Engineer: Which surface of the target does this nanobody cover?

Analyst: A helical face of tubulin-specific chaperone A from Hymenochaetaceae, mixing hydrophobic patches with charged side chains. The structures and binding effects discussed here are all computational predictions, not measurements.

Engineer: The target sequence is: MSDDKTIIRQLKIKTGVVKRLTKENGLYKKEIETLQKSADSLEAQGAEGADVRNAQNLVKETVRVLDDTLTRLKDAVGDLQDYVVSVESKENIAKDESLAAAKTALEEAGLVVGSEA

The starting nanobody is: QVQLVESGGRLVQTGGSLRLSCAASGDISSFIIVGWFRQAPGKEREFVAAIGGILGNTYYADSVAGRFTISRDNAKNTVALQMNSLKPEDTAIYYCAALELDSSSGATLYWGQGTQVTVSS

Folding the sequences together gives this model.
Amino acid sequence: MSDDKTIIRQLKIKTGVVKRLTKENGLYKKEIETLQKSADSLEAQGAEGADVRNAQNLVKETVRVLDDTLTRLKDAVGDLQDYVVSVESKENIAKDESLAAAKTALEEAGLVVGSEA
Amino acid sequence: QVQLVESGGRLVQTGGSLRLSCAASGDISSFIIVGWFRQAPGKEREFVAAIGGILGNTYYADSVAGRFTISRDNAKNTVALQMNSLKPEDTAIYYCAALELDSSSGATLYWGQGTQVTVSS
Repeated sequence: MSDDKTIIRQLKIKTGVVKRLTKENGLYKKEIETLQKSADSLEAQGAEGADVRNAQNLVKETVRVLDDTLTRLKDAVGDLQDYVVSVESKENIAKDESLAAAKTALEEAGLVVGSEA
Repeated sequence: QVQLVESGGRLVQTGGSLRLSCAASGDISSFIIVGWFRQAPGKEREFVAAIGGILGNTYYADSVAGRFTISRDNAKNTVALQMNSLKPEDTAIYYCAALELDSSSGATLYWGQGTQVTVSS
């Protein structure tokens, strides 16, 4: 009763963290592409040096945020994977949809982590 | 220590088919994801297809969806990429890659040496 409910709750929480960081990683990638195109356009137009530098600095800062998000994603994936291994053999957990959701999130996050390497 | 070895790359005509194979020295089901990347001359390496080690879900880049099929053979400890309706833009070196997660050592990505696929017009 409480043991199984606690496990399912933890699976959902840890899965949610992985899914959020996976989504944020994708959003920052898109933002970097947009910002880089803007910086390149300013440079090609011969914009003032300060404007080009400010645009380039924004790209650099957003890349730093992406790197941090990827690090947090790797940590969250490891935490979820360890938890899944520790609980997946329990009969009521093995058949619960929260375990299947956790495994799907691990695979999808693994794709993101592998793409960035 | 895991080693990945690709095979099957060769010259084929546009519209043709080719099957790539990736053999692993370790248990391939121990990886969270196993897949294929490719790199054409002068381009960045890009994702092609992957299969999950846990549930076996498949994932494809938009450029190959519907033409390529990834599959896993646990008995042979291999992952295969069936490539149909090949186009000149599919010409690239194809790399097998596998990702292992370990809370103590972090994420480890293993790469094969690559196999050349050339699609003639």

Numbering runs sequentially along each chain, with no antibody scheme. Swaps are always in the binder, and each variant is compared with the template, the best design so far. Suppose we introduce I32V+N57P+L109M. What happens to predicted binding?

Analyst: Predicted binding decreases. In the template, I32 in CDR1 rests on the target's L106, N57 in CDR2 hydrogen-bonds to target E107, and L109 in CDR3 meets target A117. The variant has no reliable pose. Proline lacks both asparagine's amide and a backbone NH, which may matter beside a glutamate.

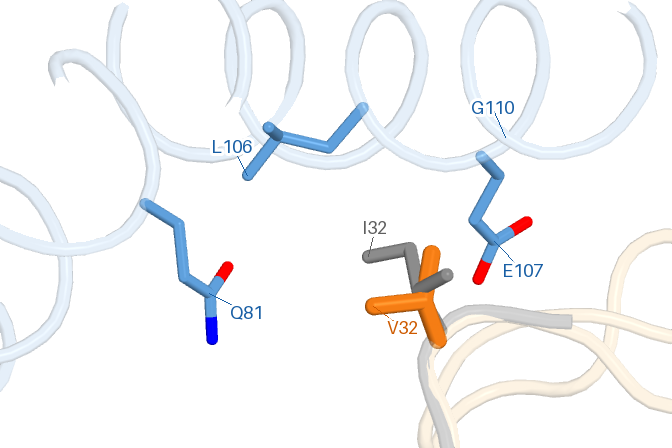
I32V laid onto the template's pose near target L106 and E107, with the old side chain gray, the new orange and target residues blue. Dashes in these pictures mark polar contacts in a single prediction; a bond that most other predictions lack is treated as absent in the text.

Engineer: Should I expect I32P+S103L+L109F to leave binding intact, or change it?

Analyst: Expect it roughly intact, so the template stays. In CDR3, L103 trades serine's hydrogen bond to target D82 for nonpolar contact with G78 and D82, while F109 lies on target G114 instead of A117. P32 only grazes target E107. Gains and losses may offset each other.

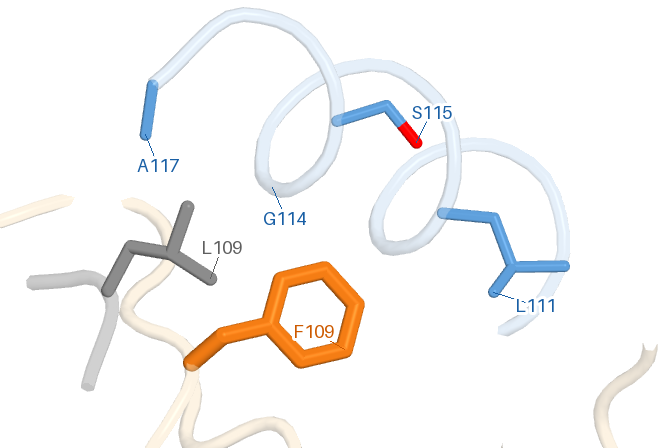
L109F beside target G114, S115 and A117.

Engineer: Is N57K+Y59R predicted to bind less well than the template?

Analyst: Yes, weaker binding is predicted. Both original CDR2 residues hydrogen-bond to target E107, and Y59 also leans on target E108 and L111. Positive charges might seem suited to those glutamates, but no dependable pose emerges, suggesting that charge alone cannot replace the fit.

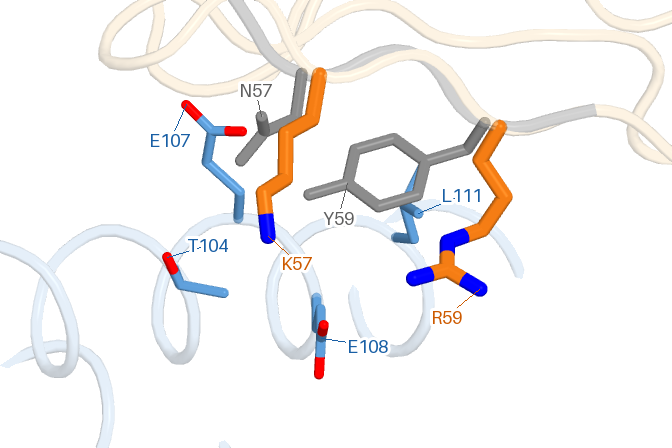
N57K+Y59R near target E107, E108 and L111.

Engineer: What happens with G53S+L101I+S103R?

Analyst: Predicted binding drops. G53 in CDR2 originally skims target E107, while in CDR3 L101 sits against target V77 and S103 bonds to D82. Arginine could in principle pair with that aspartate, but the placement is too uncertain to explain the loss.

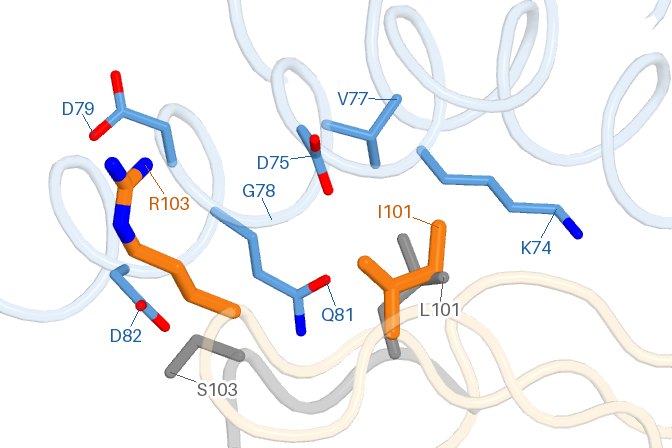
L101I+S103R near target V77 and D82.

Engineer: Does G53R+L55Y+G56P preserve modelled binding or change it?

Analyst: The prediction changes for the worse, with no settled pose. The template's L55 and G56 offer their CDR2 backbone to target E107, and L55 also contacts target K103 and T104. Proline removes the NH at 56, a plausible cause, though the bulkier neighbours could contribute.

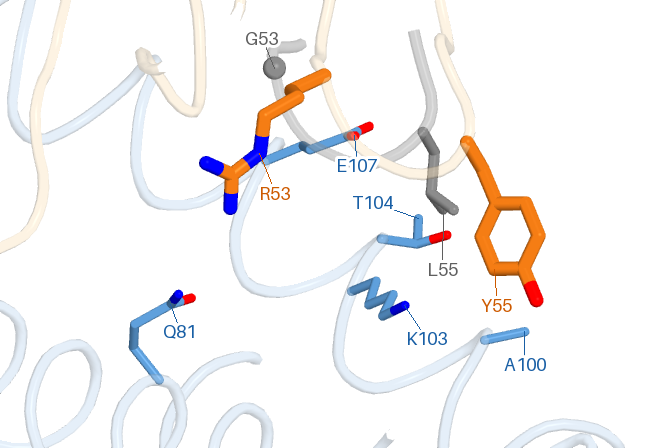
G53R+L55Y near target K103, T104 and E107.

Engineer: Would N57D+L109I be expected to bind less well?

Analyst: Yes, it is predicted to, and its docking is unclear. Isoleucine is a mild change beside target A117. Aspartate, however, puts a negative charge where asparagine bonded to target E107, so repulsion is a reasonable suspicion.

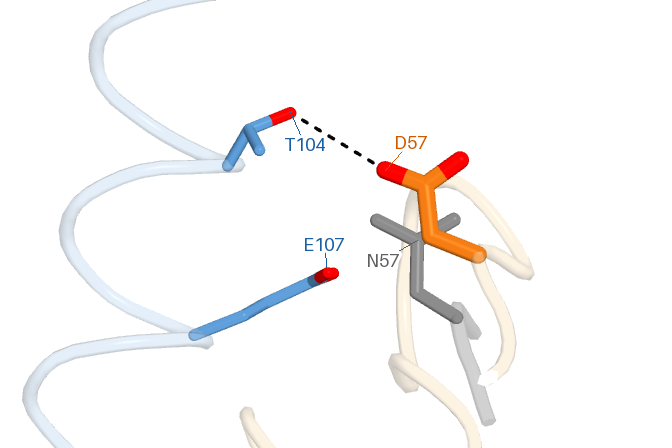
N57D near target T104 and E107.

Engineer: And if we introduce L55T+N57D?

Analyst: Computed binding decreases, again without a trustworthy pose. The same acid is introduced near target E107, and threonine offers less nonpolar surface than leucine to target K103 and T104. Its recurrence casts suspicion on N57D without isolating it.

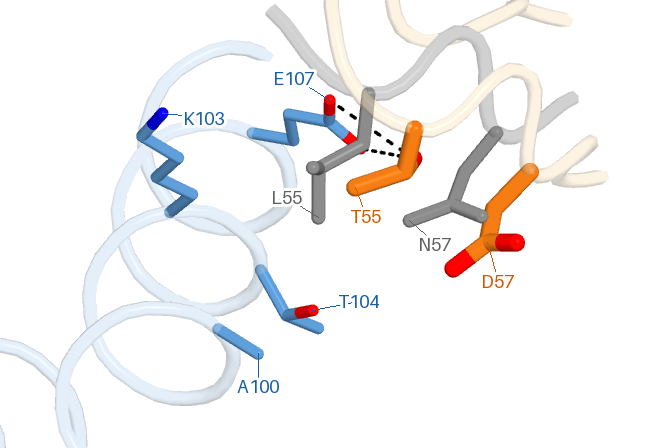
L55T+N57D near target K103, T104 and E107.

Engineer: Should predicted binding survive L55S+G56S+N57S unchanged?

Analyst: No, it is expected to weaken. All three template residues hydrogen-bond to target E107. Serine can donate such bonds too, yet the model cannot place this variant securely. Perhaps the loop's shape matters as much as its polar groups.

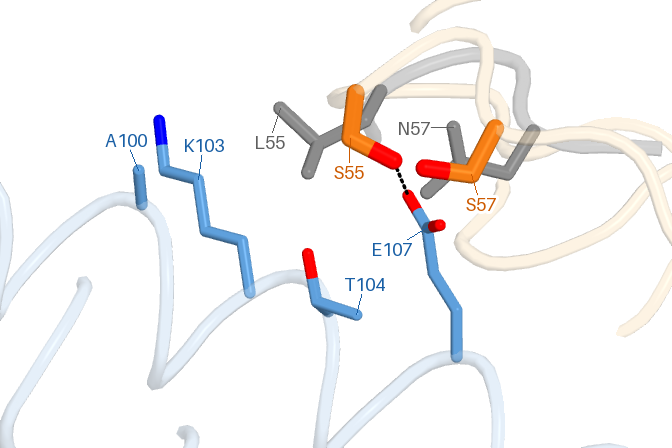
L55S+N57S near target K103, T104 and E107.

Engineer: Is weaker binding expected from G52S+I54R?

Analyst: Yes, it is predicted to be weaker, with no clear binding mode. In CDR2, G52 only brushes target E107, but I54 nestles among target K103, L106 and E107 and bonds to E107 through its backbone. Arginine may suit that nonpolar seat poorly, especially beside a lysine.

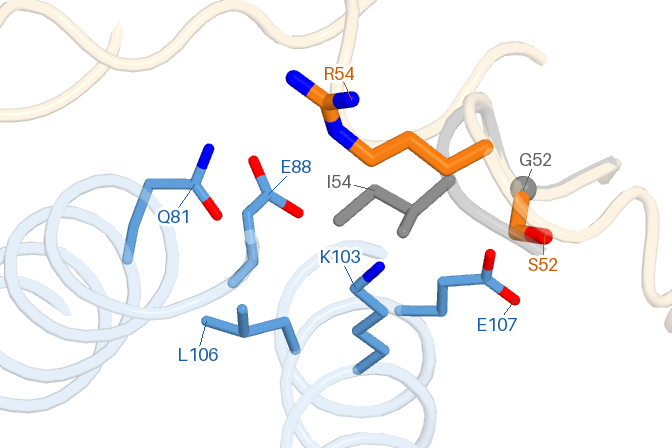
G52S+I54R laid onto the template's pose near target K103, L106 and E107.

Engineer: What does I32L+L55R+N57K do?

Analyst: It lowers predicted binding. The original residues contact target L106, the K103 and T104 patch, and E107, respectively. No convincing complex forms, so adding positive charge around that glutamate again shows no benefit.

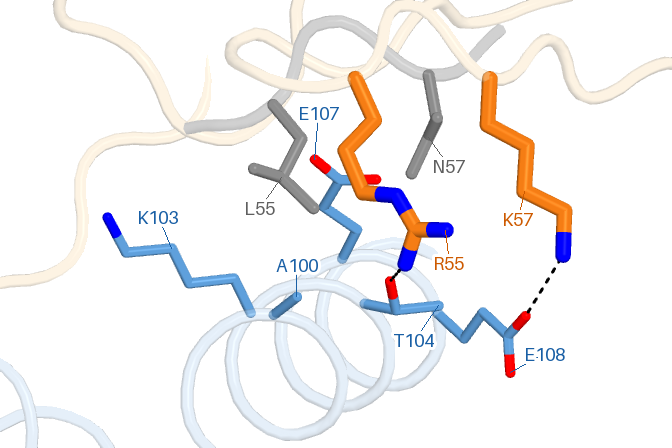
L55R+N57K near target K103, T104 and E107.

Engineer: Should I expect Y59L+L109N to leave binding as it is?

Analyst: Expect a change for the better, and this becomes the template. L59 gives up tyrosine's hydrogen bond to target E107 and its contact with E108, but keeps L111. N109 hardly reaches target A117. Meanwhile binder I33 gains target L111, framework F37 gains A117, and framework F47 moves from L111 to S115. The nonpolar face may seat better, though neither swap can be credited alone.

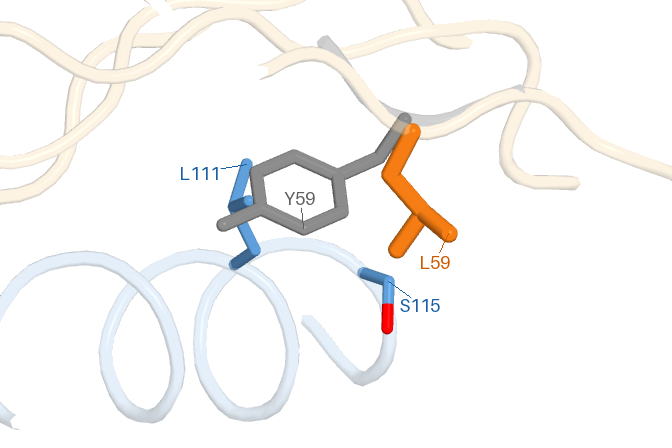
Y59L near target L111 and S115, with the old binder laid onto the new pose.

Engineer: Is N57Y+L101V predicted to bind less well than this new template?

Analyst: Yes, much weaker binding is predicted, and the pose becomes uncertain. N57 now lies against target E107 and bonds to it through the backbone, so a large ring might disturb the loop. Valine also shortens the side chain facing target V77.

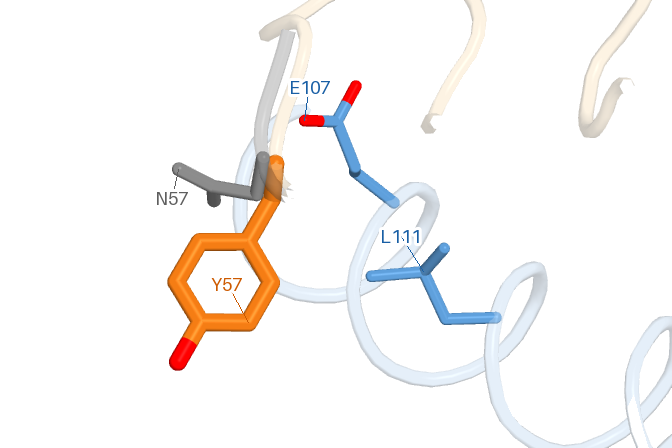
N57Y laid onto the template's pose near target E107 and L111.

Engineer: Suppose we introduce G56P+T58A. What follows?

Analyst: Predicted binding falls sharply, leaving no credible pose. T58 in CDR2 has only glancing contact with target L111, whereas G56 bonds to target E107 through its backbone. As before, proline's missing NH and rigid ring are the likelier problem.

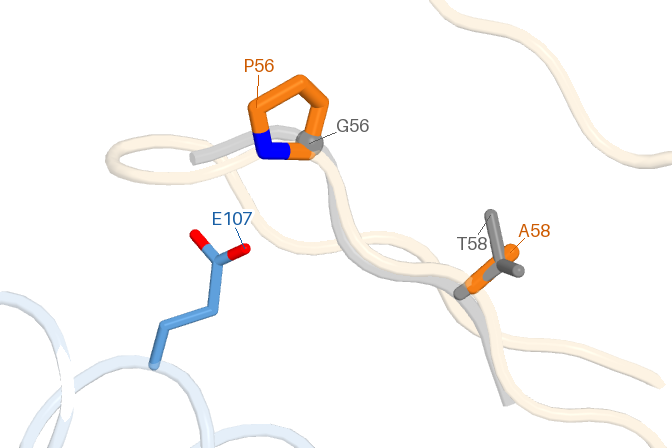
G56P+T58A laid onto the template's pose near target E107.

Engineer: Does G53L+L101V+S104G leave computed binding intact or alter it?

Analyst: It greatly improves predicted binding and becomes the template. L53 makes a backbone hydrogen bond to target E107, which glycine only skimmed. V101 keeps target V77 and adds Q81. G104 in CDR3, like the serine before it, scarcely meets target D82, but binder S103 now presses against that aspartate and binder D102 loses an unfavourable approach to it. Better bonding and less repulsion could both help, although the swaps are not separated. L101V's presence here also points toward N57Y as the earlier trouble.

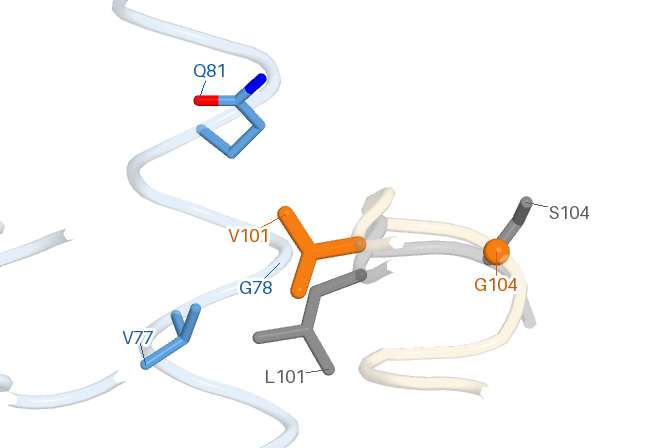
L101V+S104G near target V77, G78 and Q81.

Engineer: Would I54D+A107Y be expected to bind less well than the template?

Analyst: Yes, it is predicted to be far weaker, with no well-defined placement. Aspartate replaces the isoleucine seated on target K103, L106 and E107, bringing like charge toward the glutamate. In CDR3, tyrosine replaces a small alanine that touches target K74. Either could be disruptive.

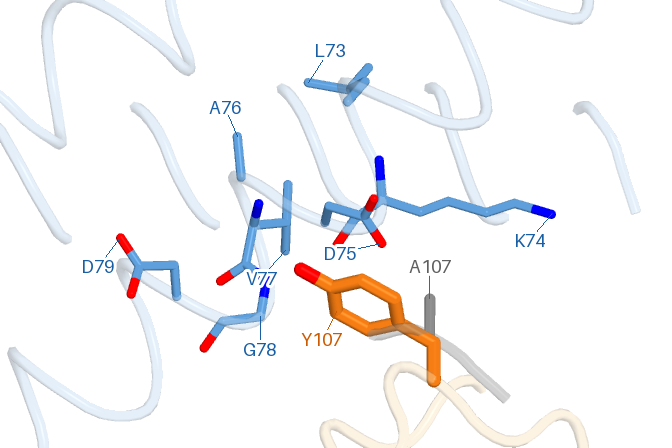
A107Y laid onto the template's pose near target K74, V77 and G78.

Engineer: What happens with L55G+V101W+D102T?

Analyst: Computed binding decreases greatly, although a pose remains. G55 keeps the backbone bond to target E107 but loses leucine's packing on T104 and E107. W101 spreads over target V77, L106, A109, G110 and V113 and bonds to the L106 backbone, but leaves Q81. T102 in CDR3 loses aspartate's faint contacts with target G78 and D82. Binder I54 slips off target L106, and N57 loses its backbone bond to E107. The tryptophan's reach apparently cannot offset a loosened CDR2.

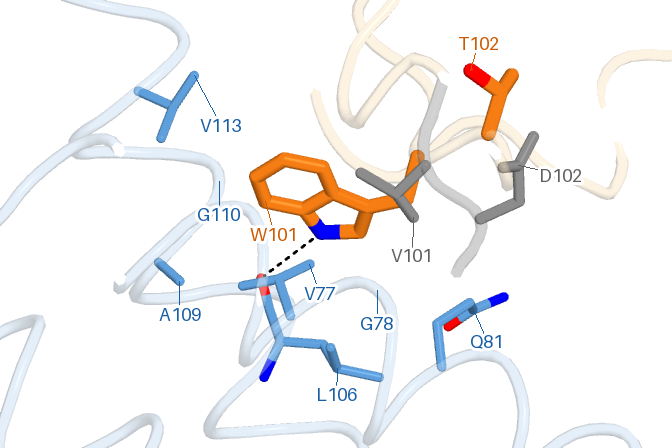
V101W+D102T near target V77, Q81, L106 and V113.

Engineer: Should I expect L55G+A107Y to preserve binding?

Analyst: No, expect a large loss. Binder Y107 leaves target K74 for V77, G110 and V113, and hydrogen-bonds to the target backbone at L106 and G110. But G55 again has only its backbone bond, I54 loses target L106, and G56 loses its bond to E107. The missing leucine or the intruding ring may be unseating CDR2.

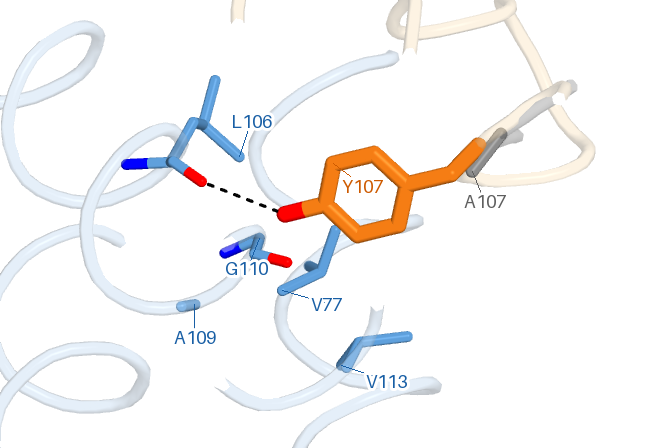
A107Y near target V77, L106, G110 and V113, with the old binder laid onto the new pose.

Engineer: Is A50G+L55G+A107Y predicted to bind less well than the template?

Analyst: Yes, much weaker binding is expected. Position 50 in CDR2 stays marginal to target L111 as either residue, so A50G offers no evident rescue. G55 and Y107 behave as before. Binder I54 again loses target L106, L99 loses V113, and the backbone bond to target D82 passes from S103 to G104. Every L55G variant also adds a large CDR3 ring, so the blame cannot be divided.

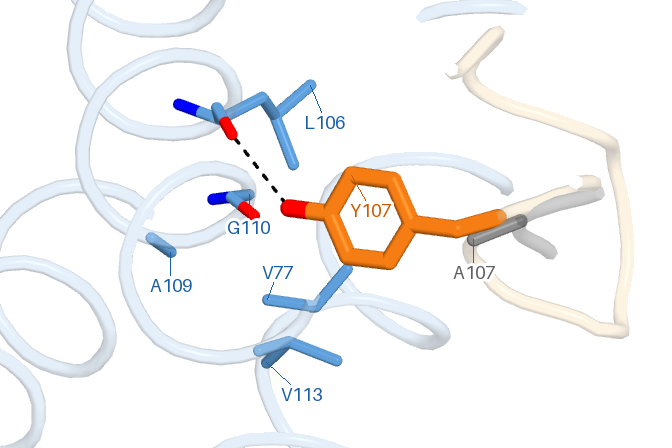
A107Y near target V77, G110 and V113, with the old binder laid onto the new pose.

Engineer: Which design is best overall?

Analyst: The one carrying Y59L+L109N and G53L+L101V+S104G. It is predicted to bind far better than the start, with a confidently modelled interface.

Its sequence is: QVQLVESGGRLVQTGGSLRLSCAASGDISSFIIVGWFRQAPGKEREFVAAIGLILGNTLYADSVAGRFTISRDNAKNTVALQMNSLKPEDTAIYYCAALEVDSGSGATNYWGQGTQVTVSS

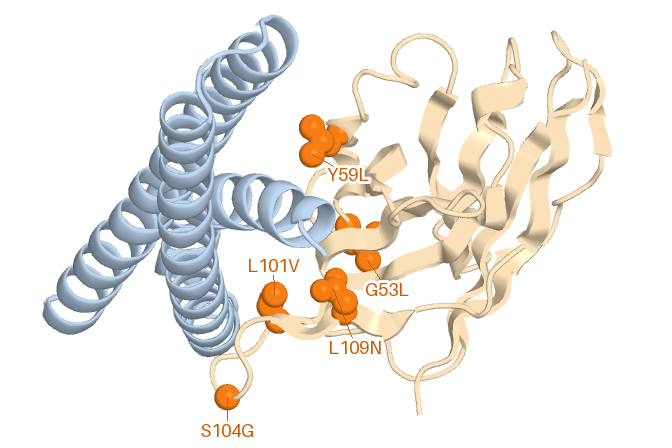
The final complex, with the target pale blue, the binder pale orange and side chains that differ from the start as orange spheres.

Engineer: So what does this target want from a binder?

Analyst: The predictions favor a CDR2 that cradles target E107, with backbone hydrogen bonds from binder positions 53 through 57 and another from N57's side chain. They favor aliphatic I54 and L55 against target K103, T104 and L106, and glycine at 56.

Around target G110, L111, V113, S115 and A117, they favor a nonpolar surface made of binder I33, L59 and L99 with framework F37, F47 and W111. On the other helix, the preferred CDR3 residues are compact: V101 against target V77 and Q81, A107 against K74, and S103 hydrogen-bonding to D82.

Since swaps always come in groups, the cautions are inferences. The predictions argue against replacing N57, proline at 56, charged residues at 54, 55 or 59, and pairing glycine at 55 with a large aromatic at binder position 101 or 107.